The starting design is a nanobody that sits against a largely helical face of its target, a PIN domain-containing protein from the TACK group. Every structure and outcome here is computed rather than measured, with binding judged by scoring modelled interfaces.

Target sequence: MALRAILDTRFYFSYYSPESRKVADWSRELVHKAVRGELPLASSTVTIAELYATMGRRLGIEAVRMRIASMKASNIGLIPVTEDVASLAGRISLRAPSVPLADALIAATARIHSNGVVVTDDEHFGLIEGIKARWMAKV

Starting nanobody, numbered sequentially rather than by an antibody scheme: QVQLQESGGGLVQPGGSLRLSCAASGSISSITDVGWYRQAPGKQRELVAAIFPGGITSYADSVKGRFTISRDNAKNTVYLQMNSLKPEDTAVYYCTALSGRLGVLYWGQGTQVTVSS

Co-folded model of the target and the binder:
Amino acid sequence: MALRAILDTRFYFSYYSPESRKVADWSRELVHKAVRGELPLASSTVTIAELYATMGRRLGIEAVRMRIASMKASNIGLIPVTEDVASLAGRISLRAPSVPLADALIAATARIHSNGVVVTDDEHFGLIEGIKARWMAKV
Amino acid sequence: QVQLQESGGGLVQPGGSLRLSCAASGSISSITDVGWYRQAPGKQRELVAAIFPGGITSYADSVKGRFTISRDNAKNTVYLQMNSLKPEDTAVYYCTALSGRLGVLYWGQGTQVTVSS
Repeated sequence: MALRAILDTRFYFSYYSPESRKVADWSRELVHKAVRGELPLASSTVTIAELYATMGRRLGIEAVRMRIASMKASNIGLIPVTEDVASLAGRISLRAPSVPLADALIAATARIHSNGVVVTDDEHFGLIEGIKARWMAKV
Repeated sequence: QVQLQESGGGLVQPGGSLRLSCAASGSISSITDVGWYRQAPGKQRELVAAIFPGGITSYADSVKGRFTISRDNAKNTVYLQMNSLKPEDTAVYYCTALSGRLGVLYWGQGTQVTVSS
């Protein structure tokens, strides 16, 4: 599957709670392109864990289930943490020790599956070789 | 606060149809996701159908092709059209609405649907 980008967990916070109308319009259009098959997007299964760990504490498990159902309904793929993803994330962590492990796993997924393209405004991704971060921009 | 009120439940024979309605009132401008859950006696609640941002819809596998979720924004009402009903659809159906901004999932009181000969 030729993916255009990996959506960092960070994207979903803005998609579900947009900071502005511009962010709402941009993120909604990105997801609609995925729904229409015009933009092949995915997230790491790490994002599922992060949604439970962050939104679940505040919103409860049922709300997180709705968010995961939304991802699946939007034609956004879910890429498991395979051995080669985990190995690459480990090497990323050795070279950039200040990057959280979850970000390293997401970055590794992008390097293997989306030519390094990650949709995020998280500055940690700028510390990782081979990552092309996109935010409020064409993907 | 958001209040959700379901209506349209009842007793129906297998193969029949029902249309559930959910009227929303209160501070509804922050609602981004609406949906229907159901819970049969002794079972966990399950998400049946939902409408997400941008009008994207989702259905549980067990109801896909038989149930249709829709909304009328002018009336602040969400509908669940349930066709070809089966005994396993018997449950209390709950309307839900999610505010991502406020971090709150709102629930209606539920409406009973019973599918029985």

In CDR1, Asp33 forms a salt bridge with target Arg67. CDR2 lays Phe52 over target Met66, Ala69, Ser70 and Ala73, with Pro53, Gly54 and Ile56 nearby. CDR3 rests Leu98 and Leu105 around target Ala63, while framework residues Tyr37, Leu47 and Trp107 cover target Glu62 and Met66. Each mutant is compared with the parent, the best design up to that point.

What happens when Gly100, in CDR3, changes to Gln?

Prediction: binding is stronger. Glycine offers only a backbone hydrogen bond to target Ser17. Glutamine lies against target Tyr16 and Ser17, and its backbone bonds to target Arg58 instead. The added side chain probably fills unused space at a partly polar site. This mutant becomes the parent.

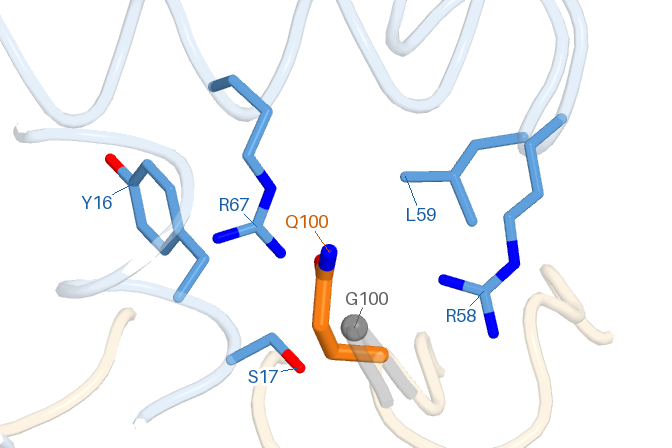
Gly100 to Gln near target Tyr16, Ser17 and Arg58, with the old side chain gray, the new one orange and target residues blue. Only one of the repeated predictions is pictured each time, with dashes for its possible hydrogen bonds; the description keeps to bonds found in a majority of the models.

What about two substitutions together, Phe52 to Leu in CDR2 and Gly103 to Trp in CDR3?

Prediction: the pair is helpful. Leu52 keeps target Ser70 but loses Met66 and Ala69, and binder Gln100 gives up its backbone bond. Where glycine only grazed target Arg58 and Leu59, tryptophan presses against both and reaches target Phe13 and Met55. That largely hydrophobic contact could explain the gain, though this mutant alone cannot separate the substitutions. Both carry forward.

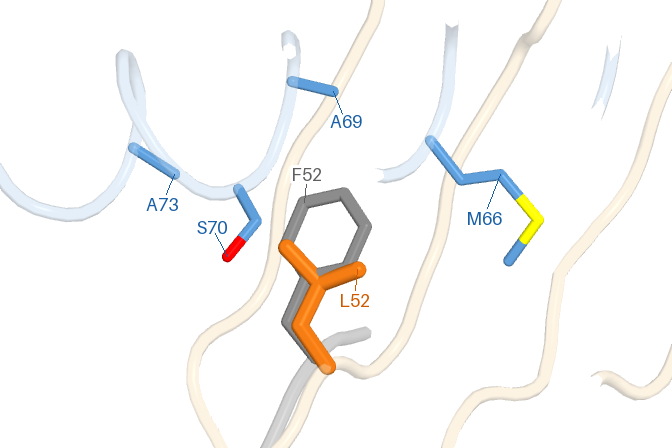
Phe52 to Leu beside target Met66, Ala69, Ser70 and Ala73.

Does Val104 to Thr, in CDR3, make a difference?

Prediction: binding is about the same. The two side chains are similar in shape and only brush target Leu59, so the new hydroxyl probably has little to gain or disturb. The parent keeps valine.

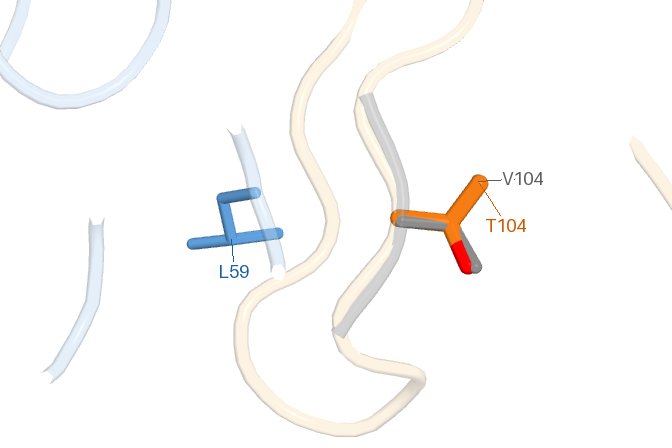
Val104 to Thr near target Leu59.

How does CDR3 respond to Leu98 to Phe?

Prediction: binding is far weaker. Leucine nestles against target Leu59, Ala63 and Arg67. The mutant yields no reliable model of the complex, so its contacts cannot be read, but a rigid ring may be too bulky here. Leucine stays.

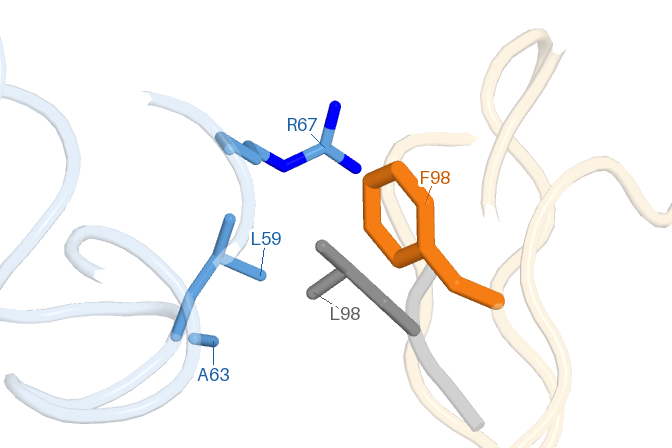
Leu98 to Phe beside target Leu59, Ala63 and Arg67.

What does Gly54 to Gln do in CDR2?

Prediction: little changes. Glycine skims target Arg28 and His32, and glutamine sits just as loosely by target Tyr15 and Arg28. Binder Leu47, Ala50 and Ser58 gain contacts, while Pro53 loses its hold on target Tyr15 and Tyr16. These shifts may cancel, and the parent stands.

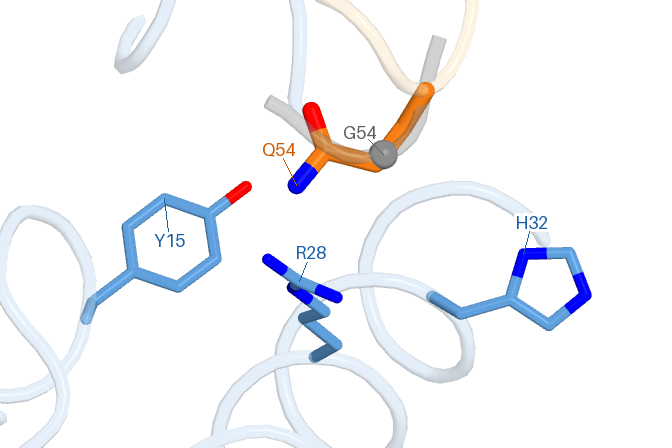
Gly54 to Gln near target Tyr15, Arg28 and His32.

Suppose we change Asp33 to Tyr in CDR1. What follows?

Prediction: the substitution is very harmful. Aspartate touches target Met66 and pairs its negative charge with target Arg67. With tyrosine, the nanobody cannot be placed with confidence. Lost charge, added bulk or both may be responsible, and aspartate remains.

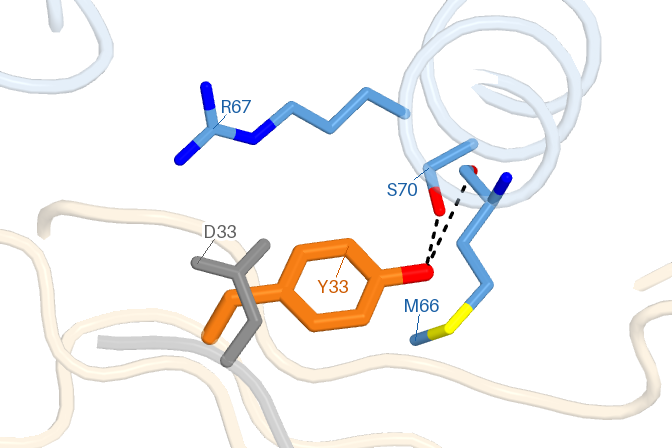
Asp33 to Tyr beside target Met66, Arg67 and Ser70.

Back in CDR2, how does Gly54 to Leu fare?

Prediction: it strengthens binding. Leucine settles against target Arg28, Val31 and His32, where glycine made only glancing contact. Binder Ile56 also gains target Ser74, although Pro53 loses its backbone hydrogen bond to target Tyr15. Since glutamine brought no benefit, the site seems to reward a hydrophobic side chain, which suits the valine and the carbon stem of the arginine. This is the new parent.

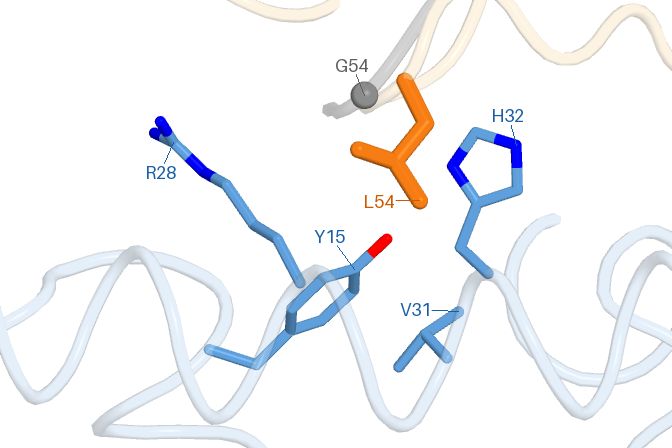
Gly54 to Leu beside target Tyr15, Arg28, Val31 and His32.

What if we return Leu52 to Phe?

Prediction: binding is stronger. Leucine engages only target Ser70, whereas the ring also covers target Met66 and Ala69, and binder Tyr37 gains contact with that methionine. A flat side chain seems to suit this stretch of helix. The result also suggests that Trp103 drove the earlier double mutant's gain. Phe52 goes forward.

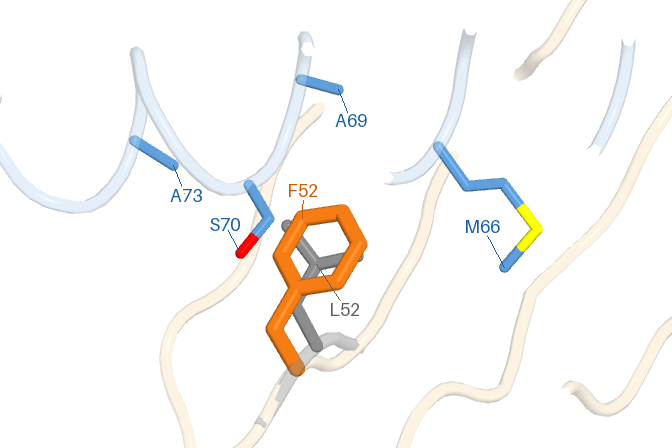
Leu52 to Phe beside target Met66, Ala69, Ser70 and Ala73.

At the same position, what comes of Phe52 to Ile?

Prediction: much weaker binding. Isoleucine retains only target Ser70, and binder Ile56 slips off target Ser74. Like leucine, it leaves target Met66 and Ala69 without the ring's cover, so hydrophobicity alone appears insufficient. The parent is unchanged.

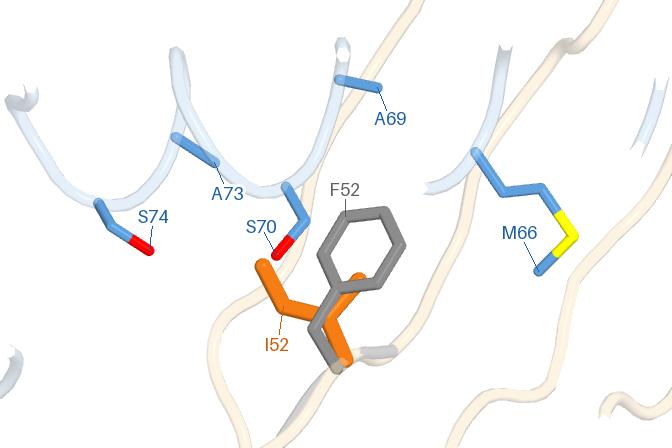
Phe52 to Ile near target Met66, Ala69, Ser70 and Ser74.

And Phe52 to His?

Prediction: this substitution is harmless. Histidine covers target Met66, Ala69 and Ser70 just as phenylalanine does. Among smaller shifts, binder Thr32 gains a hydrogen bond to target Arg67 and Pro53 leaves target Tyr15. Across the residues tried at 52, a flat ring seems to matter more than polarity. With no clear gain, phenylalanine stays.

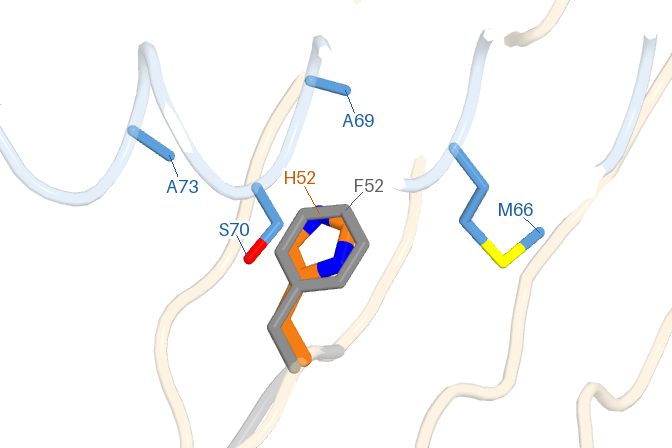
Phe52 to His beside target Met66, Ala69, Ser70 and Ala73.

What is the effect of Ile56 to Val, also in CDR2?

Prediction: binding holds roughly steady. The shorter valine keeps target Val35 and Ala73 but no longer reaches Ser74, while binder Phe52 picks up target Ala73. The two hydrophobic contacts may be what counts at position 56. Isoleucine is retained.

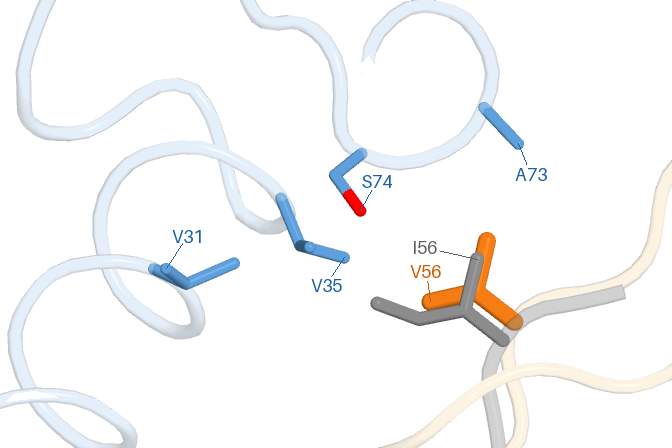
Ile56 to Val near target Val31, Val35, Ala73 and Ser74.

Does Arg101 to Gln, in CDR3, alter the picture?

Prediction: it makes no appreciable difference. Both residues lie at the fringe of the interface, scarcely reaching target Ser17. The positive charge has no evident partner, which may be why removing it matters so little. The parent keeps arginine.

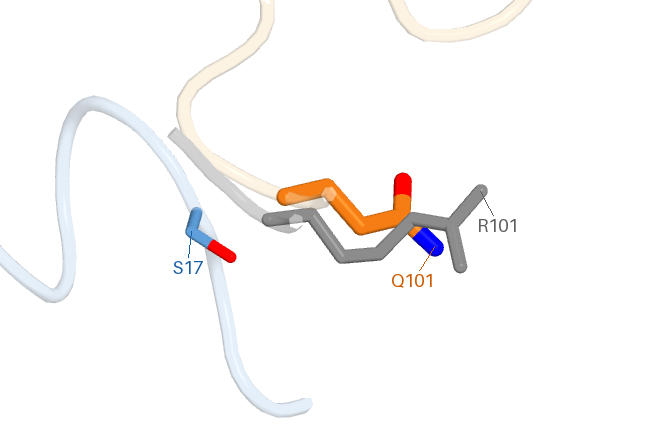
Arg101 to Gln near target Ser17.

How about Val34 to Phe in CDR1?

Prediction: binding is essentially unchanged. Phenylalanine, like valine, makes only a passing contact with target Met66. Its extra bulk apparently adds no useful packing, and valine stays.

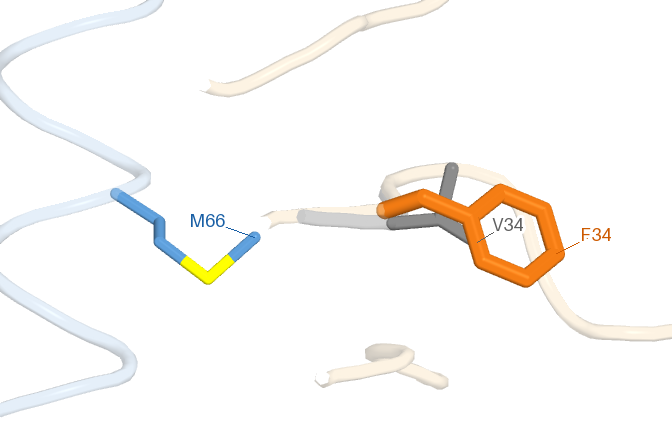
Val34 to Phe near target Met66.

Where does Leu54 to Arg lead in CDR2?

Prediction: to weaker binding. Arginine keeps target His32 but loses Arg28 and Val31. Binder Pro53 also comes away from target Tyr15 and Tyr16, and Ile56 from target Val35. A positive charge near target Arg28 may be repelled, and neither polar residue tried here reproduces leucine's packing. Leucine remains.

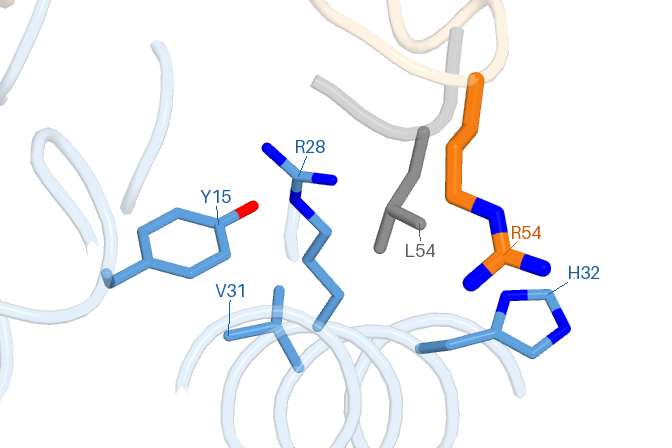
Leu54 to Arg near target Tyr15, Arg28, Val31 and His32.

What happens in CDR3 with Trp103 to Glu?

Prediction: the change is harmful. Tryptophan spans target Phe13, Thr54, Met55, Arg58 and Leu59, and glutamate trades all that packing for a salt bridge with target Arg58. Binder Asp33 loses its own salt bridge, and Pro53 its tyrosine contacts. One new charge pair seems unable to replace a broad buried surface, so the mutant is set aside.

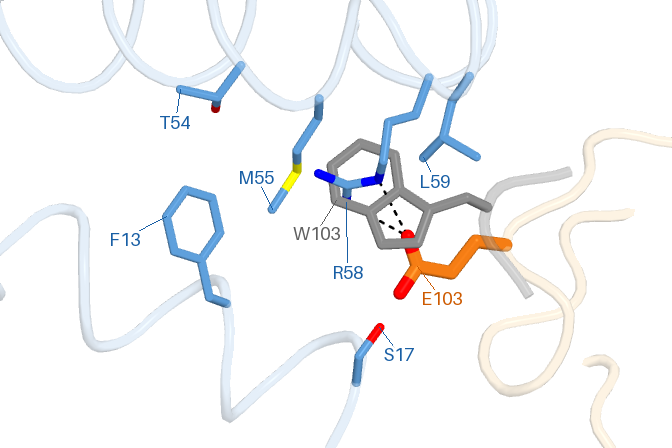
Trp103 to Glu near target Phe13, Thr54, Met55, Arg58 and Leu59.

How does Leu98 to Ile compare with the parent?

Prediction: binding is much the same. Isoleucine preserves the contacts with target Ala63 and Arg67 and adds Met66. An aliphatic side chain of the same size appears to fit equally well, and leucine is kept.

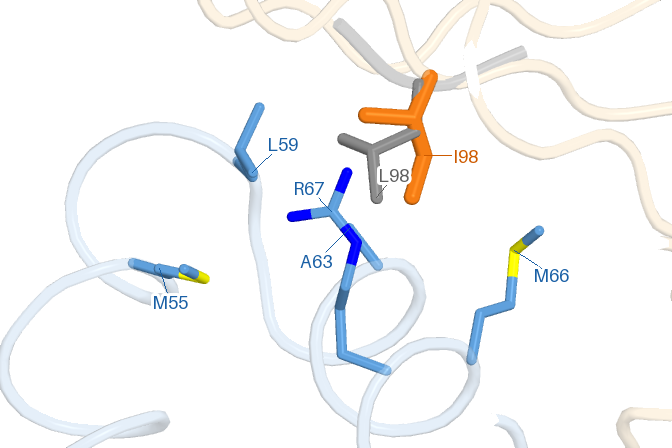
Leu98 to Ile beside target Ala63, Met66 and Arg67.

What does Leu98 to Phe do in the present parent?

Prediction: binding is again far weaker. This time the model shows the ring against target Leu59 and Arg67, having lost Ala63. Binder Gln100 and Trp103 gain contacts at target Tyr16 and Ser17 respectively, but Pro53 loses both target tyrosines and Leu54 loses target Val31. The ring may shift the whole nanobody, consistent with a space sized for leucine or isoleucine. The parent stands.

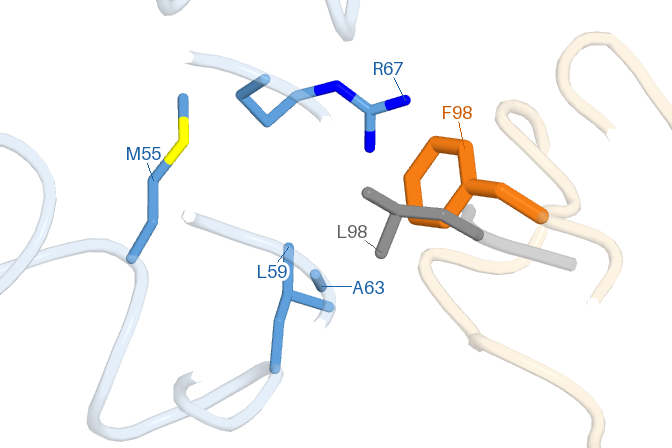
Leu98 to Phe near target Met55, Leu59, Ala63 and Arg67.

What results from Trp103 to Phe?

Prediction: binding weakens. The smaller ring holds target Arg58 and Leu59 but falls short of Phe13, Thr54 and Met55, and binder Pro53 loses target Tyr15. Taken with the glutamate result, this suggests that the patch needs tryptophan's full breadth. Tryptophan stays.

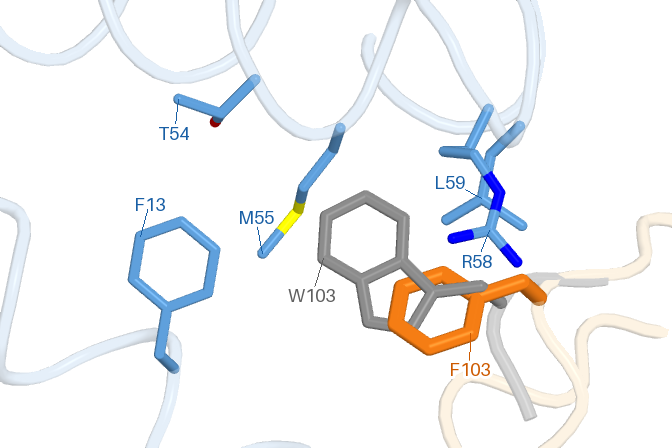
Trp103 to Phe near target Phe13, Thr54, Met55, Arg58 and Leu59.

The best design overall carries Gly54 to Leu, Gly100 to Gln and Gly103 to Trp, with position 52 back at phenylalanine. Its predicted binding is far stronger than the starting design's, and its interface is modelled with confidence.

Final sequence: QVQLQESGGGLVQPGGSLRLSCAASGSISSITDVGWYRQAPGKQRELVAAIFPLGITSYADSVKGRFTISRDNAKNTVYLQMNSLKPEDTAVYYCTALSQRLWVLYWGQGTQVTVSS

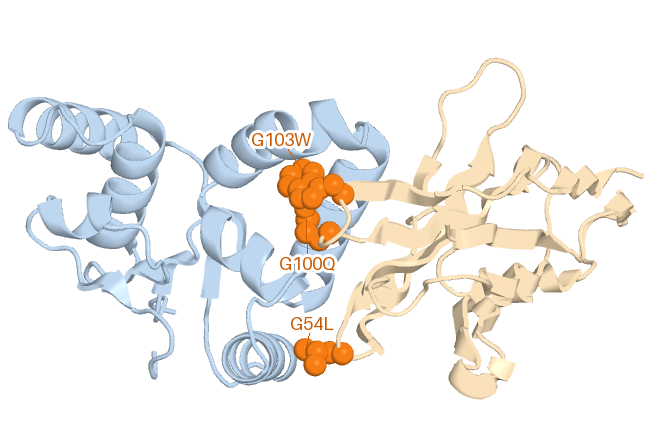
The whole final complex, with the target pale blue, the binder pale orange and side chains that differ from the start shown as orange spheres.

So what does this target want from a binder? The predictions favor side chains that fill space glycine leaves open: tryptophan at 103 for the patch around target Phe13 and Met55, leucine at 54 against target Val31, and glutamine at 100, which in the final model lies along target Phe13, Tyr16 and Ser17 and hydrogen-bonds to Arg67. They also favor a flat ring at 52 over target Met66 and Ala69, leucine or isoleucine at 98, and isoleucine or valine at 56.

Around that packing, binder Asp33 pairs with target Arg67, and framework Tyr37 and Arg45, neither of them varied, hold target Glu62. Positions 34, 101 and 104 seem to contribute little. The predictions argue against tyrosine at 33, aliphatic side chains at 52, a positive charge at 54, an aromatic ring at 98, and smaller replacements for tryptophan at 103.